# Designing a minibinder against an XRE family transcriptional regulator from Lachnospiraceae

Target sequence: MNNELIAKRLKELRKSFEYTQEFVASYLNIGRQAYSHYETGRNAPTTDTLYKLASLYHIPVNDLLKLLSPHPQETYTTPESNNIASNMLSDFLDYLGNPDNEKKLKMLNRKEKELLFCFEKISTKDQDDILEFIKIKARKK

Starting minibinder: SESVLMRLLRVAEAMLRELYAQAARIGSPEERRAAFRENRSLRRRLDRLMRRGRAQDAAEAAQ

Structure prediction before any mutation:
């Protein structure tokens, strides 16, 4: 088994979160040099280490475990699909950060409050489905 | 109890977690790195709004 794929992926994840090697090593209760060996490919992380890293980075542990298999198979996300989701979150943060909308949120009527309460109680998949329907309706005006 | 703004920011936080998982599955290394860079920018914006929302909730609870 070649450790190069997992080592590269761990380095990319750490840099994406702007963590130092020392921070991640501390999270794992190991020395910085021992962690550095995971990122160079000298050592393969144990399964327990991968579970901890997946928790730290908020990803499914299987996304890391796949990189250790003899025939790694990945479900790929298209860049376009990711860009759409990223832009939607960006627009949502713009909305939440706007002082005018902040005042509106404090003055939400009963129906709007019920919508938000219910939305947080349903699955992520159902949230995605409902958002798609709402976006379609919002475009029609 | 938590304000509507803070509840919505928690929804945004969940959306960001999904974006990290999605970015990890992008096949092109260059495009994957670009997606991670955008995720960091979104996290900074989210963290700032969360701090502001918590401060506003604390001030309102003190009234």

All structures and changes in binding described here come from computation, not from measurement.

## 1. Q56->R

The first mutant carries Q56->R, late in the binder's second helix, where the glutamine hydrogen-bonds to target E102. With arginine in place, the binder is predicted to bind about as well as the starting design, which remains the reference.

The arginine lies against E102 and forms a salt bridge with it, while binder Y20 gains a hydrogen bond to the backbone of target S16. Opposite charges attract, but a pair near the edge of an interface may gain little over staying in water.

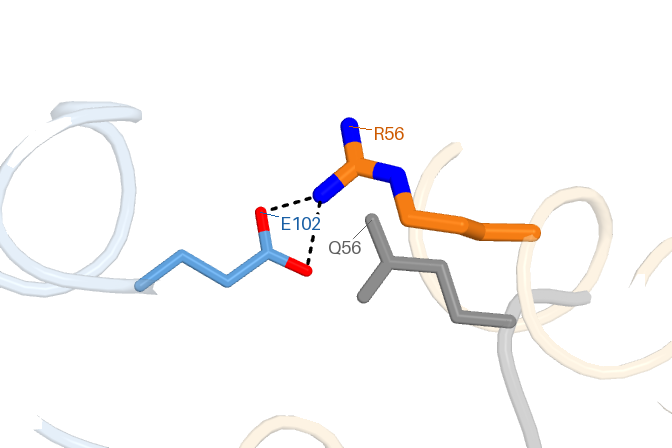
Q56->R beside target E102, with the old side chain in gray, the new one in orange and the target in blue. Each close-up shows one of several predicted models, with close polar atoms joined by dashes; the text counts only contacts that most of the models share.

## 2. L46->K

Binder L46, also in helix 2, rests against target L93. Given L46->K, the model expects essentially unaltered binding, and the leucine is kept.

Lysine still touches L93, probably because its methylene chain can stand in for a hydrophobic side chain. Elsewhere, binder I26 meets target P79, and binder Q56 loses its hydrogen bond to target E102.

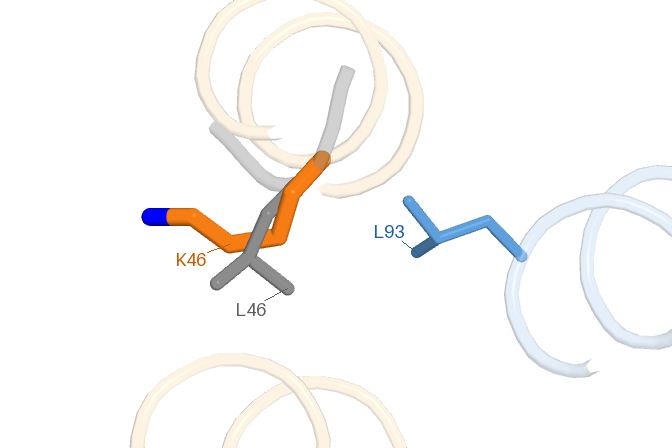
L46->K with target L93.

## 3. P29->E

Binder P29, at the start of helix 2, has no lasting contact with the target. The substitution P29->E appears neutral for predicted binding and is not carried forward.

Glutamate finds no stable partner either. Both residues generally suit the first turn of a helix, so the exchange probably disturbs little.

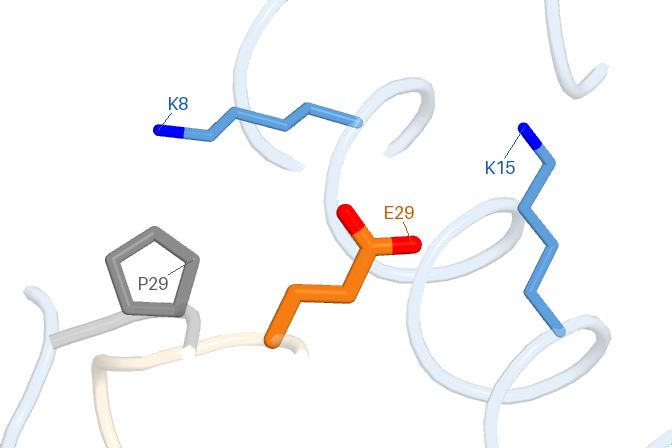
P29->E with target K8 and K15.

## 4. L8->M

In helix 1, binder L8 sits against a hydrophobic patch formed by target F92, L96 and L105. With L8->M in place, modelled binding is much the same, and the reference stands.

Methionine keeps F92 and L96 but no longer touches L105. The patch seems to accept a different nonpolar shape of similar size.

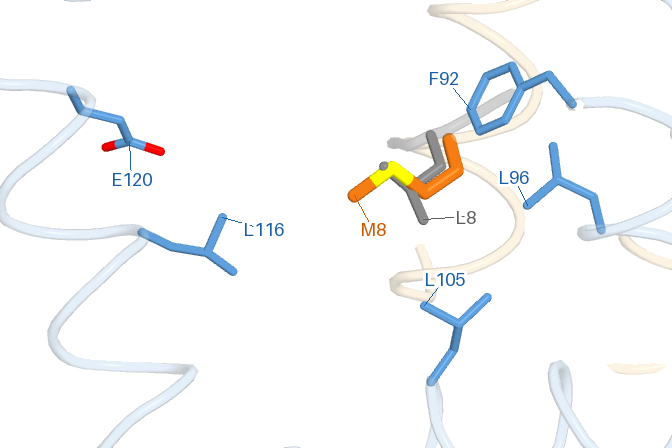
L8->M among target F92, L96, L105, L116 and E120.

## 5. R43->K

Binder R43, in helix 2, only grazes target F17 and H58. For R43->K, the model anticipates no real change in binding, so arginine stays.

Lysine preserves the positive charge but makes no persistent contact. The original contacts were probably too faint for their loss to matter.

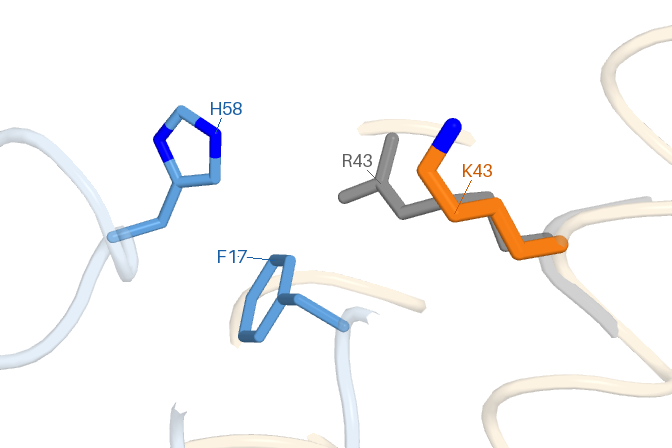
R43->K near target F17 and H58.

## 6. A21->Q

Binder A21, in helix 1, lies at the fringe of target I59, P60 and D63. In the prediction, A21->Q seems neither to help nor to hurt binding, and it is set aside.

Glutamine reaches I59 and P60 and hydrogen-bonds to the backbone of target H58. Binder R43 also gains a hydrogen bond, to the backbone of target F17. These additions may only repay the cost of immobilizing polar side chains and stripping water from them.

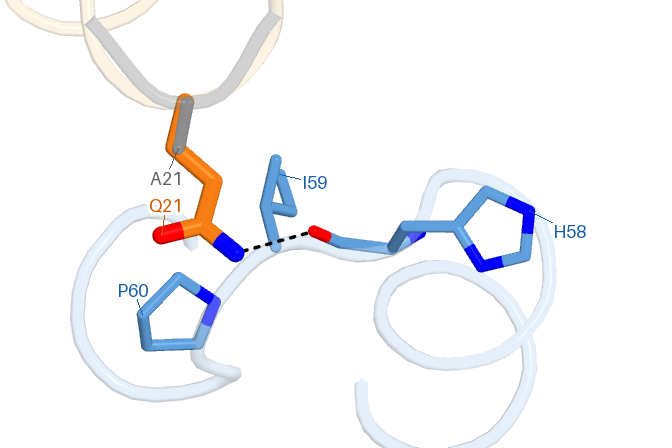
A21->Q with target H58, I59 and P60.

## 7. E31->I

Binder E31, early in helix 2, leans on target P79. With E31->I in place, the binder is expected to bind about as well as the reference, which is retained.

Isoleucine touches the same proline, and binder I26 picks up a contact with target T77. Since a charged and a nonpolar residue serve equally, this contact probably depends little on side-chain chemistry.

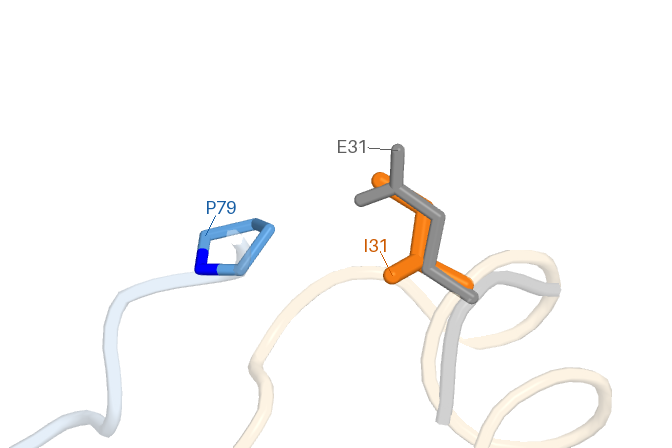
E31->I against target P79.

## 8. A24->L

Binder A24, near the end of helix 1, hydrogen-bonds through its backbone to target R9. Given A24->L, the model expects improved binding, and this mutant becomes the reference.

Leucine keeps the backbone bond and adds side-chain contact with R9. Nearby, binder Y20 now touches target L13 and hydrogen-bonds to target S16, and binder F36 forms a backbone hydrogen bond with S16. The salt bridge from binder R40 to target E18 is lost. The larger nonpolar side chain probably fills space that alanine left open, helping its neighbors settle against the target.

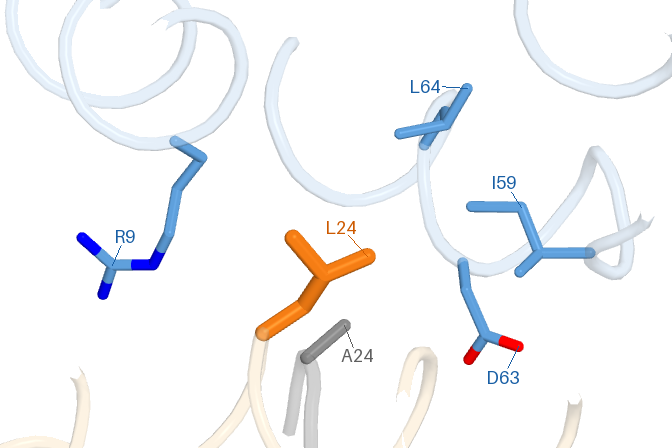
A24->L with target R9, I59, D63 and L64.

## 9. L42->T

In the new reference, L42 of helix 2 contacts target L89 and S90. The substitution L42->T looks neutral for computed binding and is not adopted.

The shorter threonine keeps L89 but gives up S90. Its methyl group may preserve enough of the nonpolar contact to make up for the smaller size.

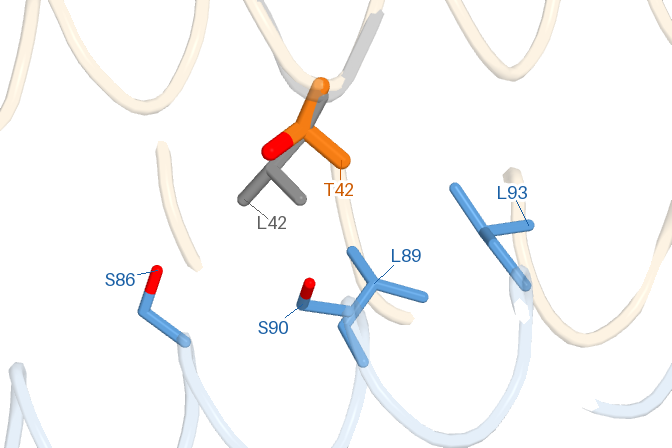
L42->T with target S86, L89, S90 and L93.

## 10. L8->I

This mutant returns to binder L8 and its patch of target F92, L96 and L105. With L8->I in place, predicted binding matches that of the reference, so leucine remains.

Isoleucine touches the same residues, although binder L5 loses target L96 and binder V11 loses target F92. Together with the methionine mutant, this suggests that the site tolerates varied nonpolar shapes. No polar residue is tested here.

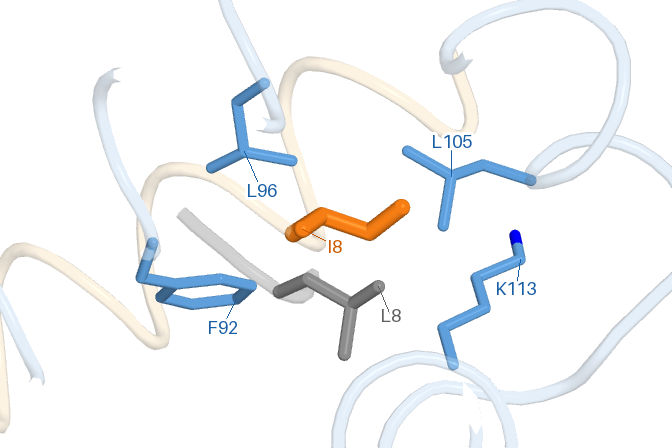
L8->I among target F92, L96, L105 and K113.

## 11. F36->Y

Binder F36, in helix 2, lies across target E12, L13 and S16 and makes a backbone hydrogen bond with S16. For F36->Y, the model anticipates diminished binding, and phenylalanine is kept.

Tyrosine covers the same residues, but the backbone bond disappears. Binder Y20 loses its contact with L13 and a hydrogen bond to S16, and binder R40 also leaves S16. New contacts from Y20 to target I59 and from binder R43 to target H58 do not compensate. The added hydroxyl may fit poorly in a snug site, shifting the side chains around it.

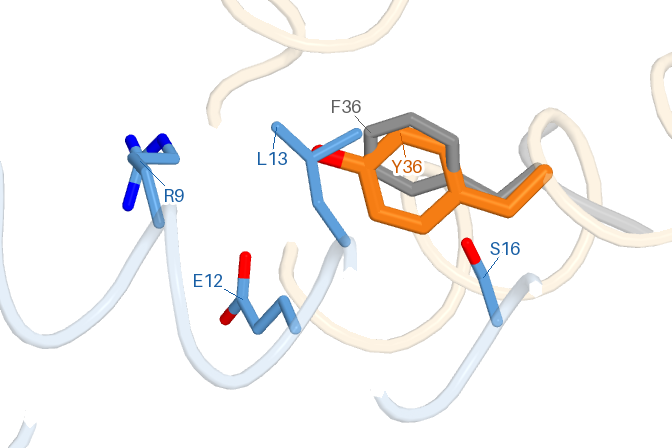
F36->Y with target R9, E12, L13 and S16.

## 12. R17->N

Binder R17, in the middle of helix 1, rests on target H58. The substitution R17->N seems to strengthen binding in the prediction. It joins A24->L in the reference.

Asparagine still contacts H58, and binder M15 gains a contact with target M88. These small changes do not clearly explain the result. One possibility is that a short, neutral side chain is easier to accommodate beside the histidine than a long, charged one.

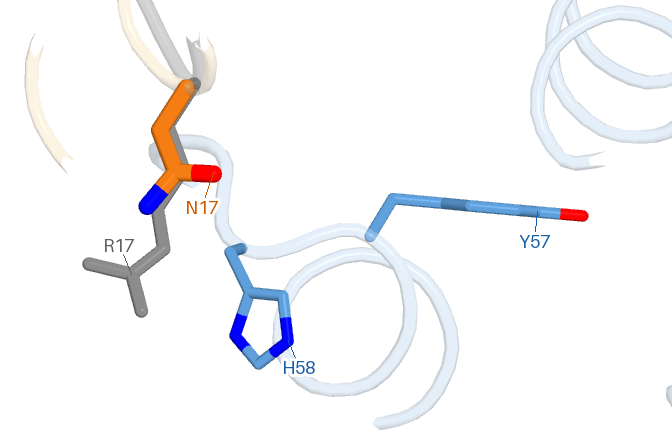
R17->N beside target Y57 and H58.

## 13. Y20->Q

Binder Y20, in helix 1, lies against target S16 and F17 and hydrogen-bonds to both the side chain and the backbone of S16. With Y20->Q in place, the binder is predicted to bind less well, so tyrosine stays.

Glutamine retains the bond to the serine side chain and the contact with F17, but loses the backbone bond and the close fit against S16. Binder F36 loses its own backbone bond to S16, and binder R33 comes near the like charge of target K8. A flexible amide probably cannot replace a broad, rigid ring that also positions a hydroxyl.

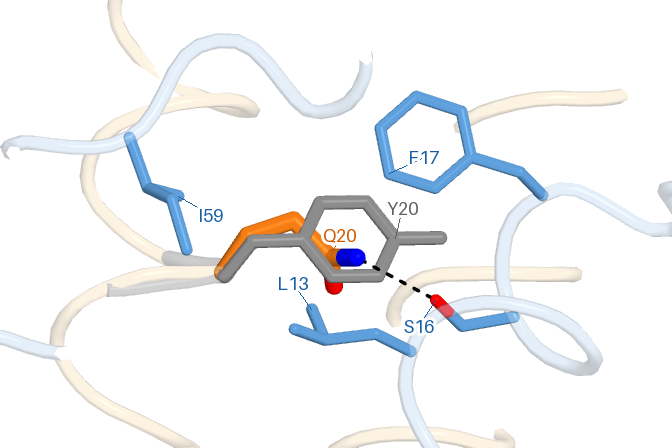
Y20->Q with target L13, S16, F17 and I59.

## 14. Q22->M

Binder Q22, in helix 1, touches target T77 and shares a backbone hydrogen bond with it. Given Q22->M, the model expects binding to hold level, and the reference is unchanged.

Methionine keeps both interactions and extends to target N82 and A85, while binder R25 loses a hydrogen bond to T77. The added surface and the lost bond may roughly cancel.

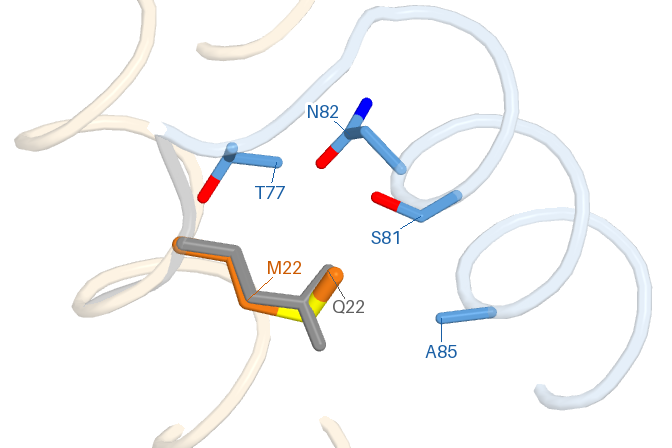
Q22->M with target T77, S81, N82 and A85.

## 15. Q56->H

Binder Q56 still hydrogen-bonds to target E102 in the current reference. The substitution Q56->H appears to leave predicted binding where it was, and it is not kept.

Histidine makes no sustained contact with the target. Neither removing this interaction nor turning it into a salt bridge, as arginine did, has a clear effect, so position 56 probably contributes little.

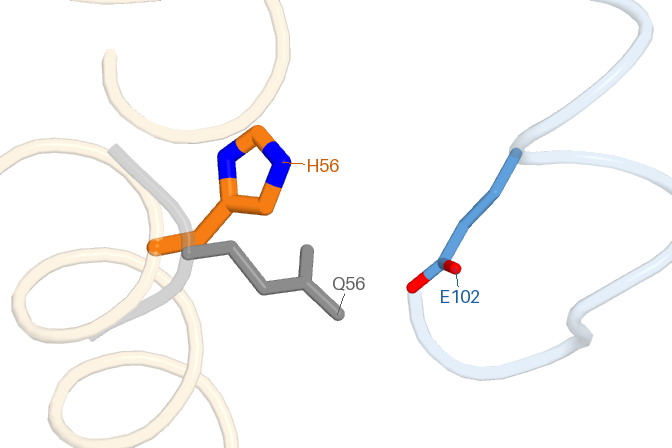
Q56->H near target E102.

## 16. L5->I

Binder L5, early in helix 1, contacts target L96 and E102. With L5->I in place, modelled binding is about the same, and leucine is retained.

Isoleucine keeps only L96. Binder Q56 also loses its bond to E102, and binder R33 approaches the similarly charged K8 of the target. The preserved nonpolar contact is probably the more useful part of this position.

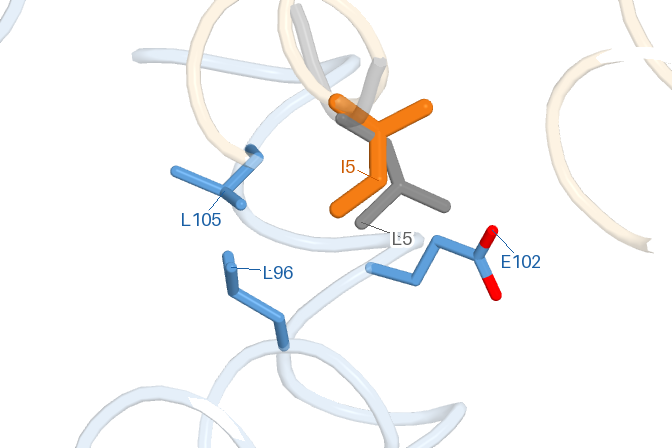
L5->I with target L96, E102 and L105.

## 17. E38->D

Binder E38, in helix 2, just brushes target S86. For E38->D, the model anticipates unaltered binding, so the reference stands.

Aspartate carries the same charge and remains at the margin of S86. Binder M15 loses its contact with target M88 at no evident cost, which suggests that this contact alone does not explain the gain from R17->N.

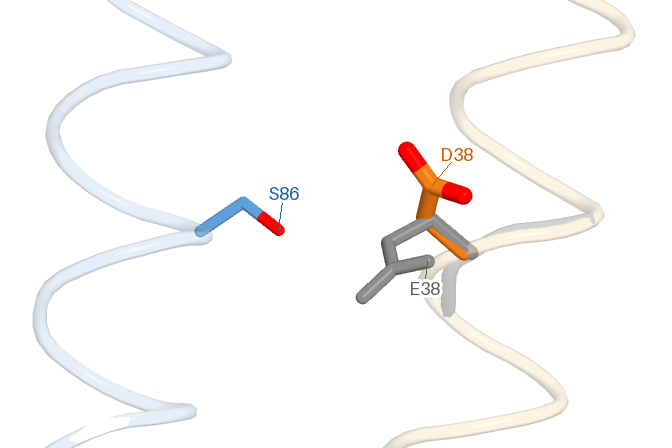
E38->D near target S86.

## 18. R52->A

Binder R52, in helix 2, forms a salt bridge with target E102 and a hydrogen bond to the backbone of target G97. In the prediction, R52->A seems to make little difference to binding, and it is not carried forward.

Alanine loses both interactions and forms no others. As at position 56, the polar contacts at this end of the interface appear dispensable, perhaps because water replaces them readily.

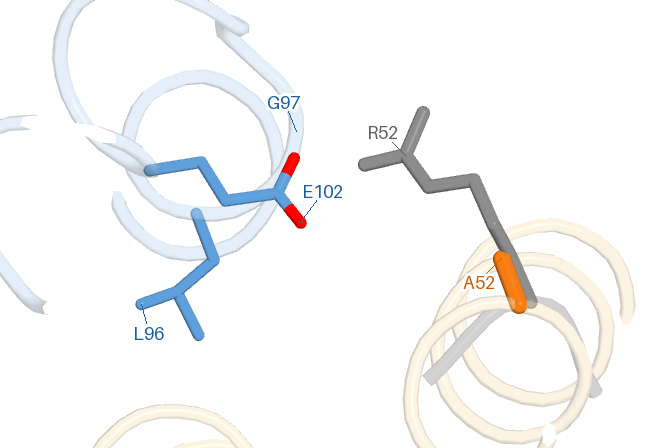
R52->A with target L96, G97 and E102.

## 19. A35->N

Binder A35, in helix 2, makes only glancing contact with target N82. With A35->N in place, the binder is predicted to bind far worse, and alanine is kept.

Asparagine forms a hydrogen bond to N82, and binder A21 gains contact with target I59. However, binder Y20 loses a hydrogen bond to target S16, binder M15 leaves target M88, and binder L5 leaves target E102. Such scattered losses suggest that the larger side chain nudges the whole binder out of position. Asparagine also favors helices much less than alanine does, which may add to the penalty.

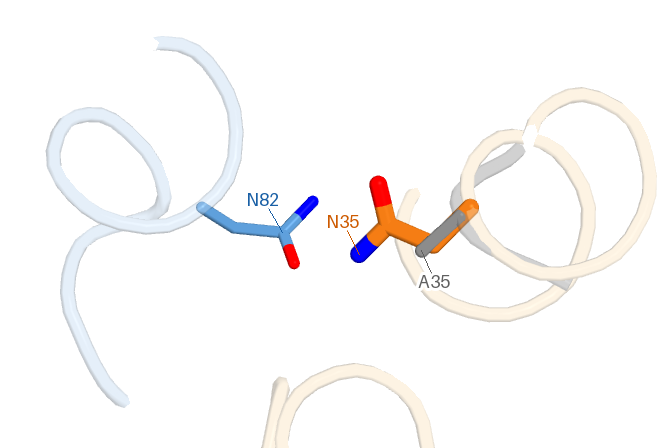
A35->N beside target N82.

## The final design

The best design combines A24->L and R17->N, and its predicted binding is far better than that of the starting design. Its interface is modelled with confidence.

Final sequence: SESVLMRLLRVAEAMLNELYAQALRIGSPEERRAAFRENRSLRRRLDRLMRRGRAQDAAEAAQ

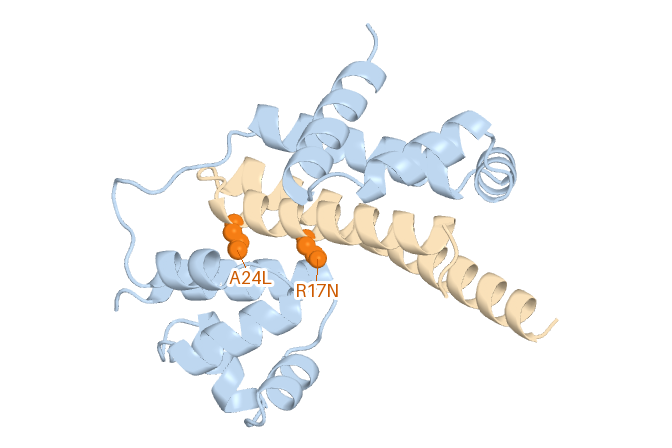
The final complex, with the target in pale blue, the binder in pale orange and the side chains that differ from the start as orange spheres.

## What the predictions favor

The predictions favor a close fit around target R9, L13, S16 and F17. On the binder, this means leucine rather than alanine at 24, tyrosine rather than glutamine at 20, and phenylalanine without an added hydroxyl at 36. Every mutant with weaker predicted binding loses part of the hydrogen bonding between binder Y20 and target S16. Beside target H58, asparagine is preferred to arginine at binder position 17.

A hydrophobic surface around target L89, F92, L93 and L96 meets binder L5, L8, L9, V11, A12, M15, L16, L19, L42 and L49. Nonpolar side chains are the natural choice here, with some freedom of shape at 5, 8 and 42, while the rest are untested. Also untested are binder R25 and R45, which form salt bridges with target D63 and D94, respectively.

The predictions offer little reward for refining polar contacts with target E102 or for adding contacts from binder positions 21 and 22. Above all, they favor keeping alanine at binder position 35 and avoiding substitutions that disturb the aromatic residues around target S16, even when a new hydrogen bond is on offer.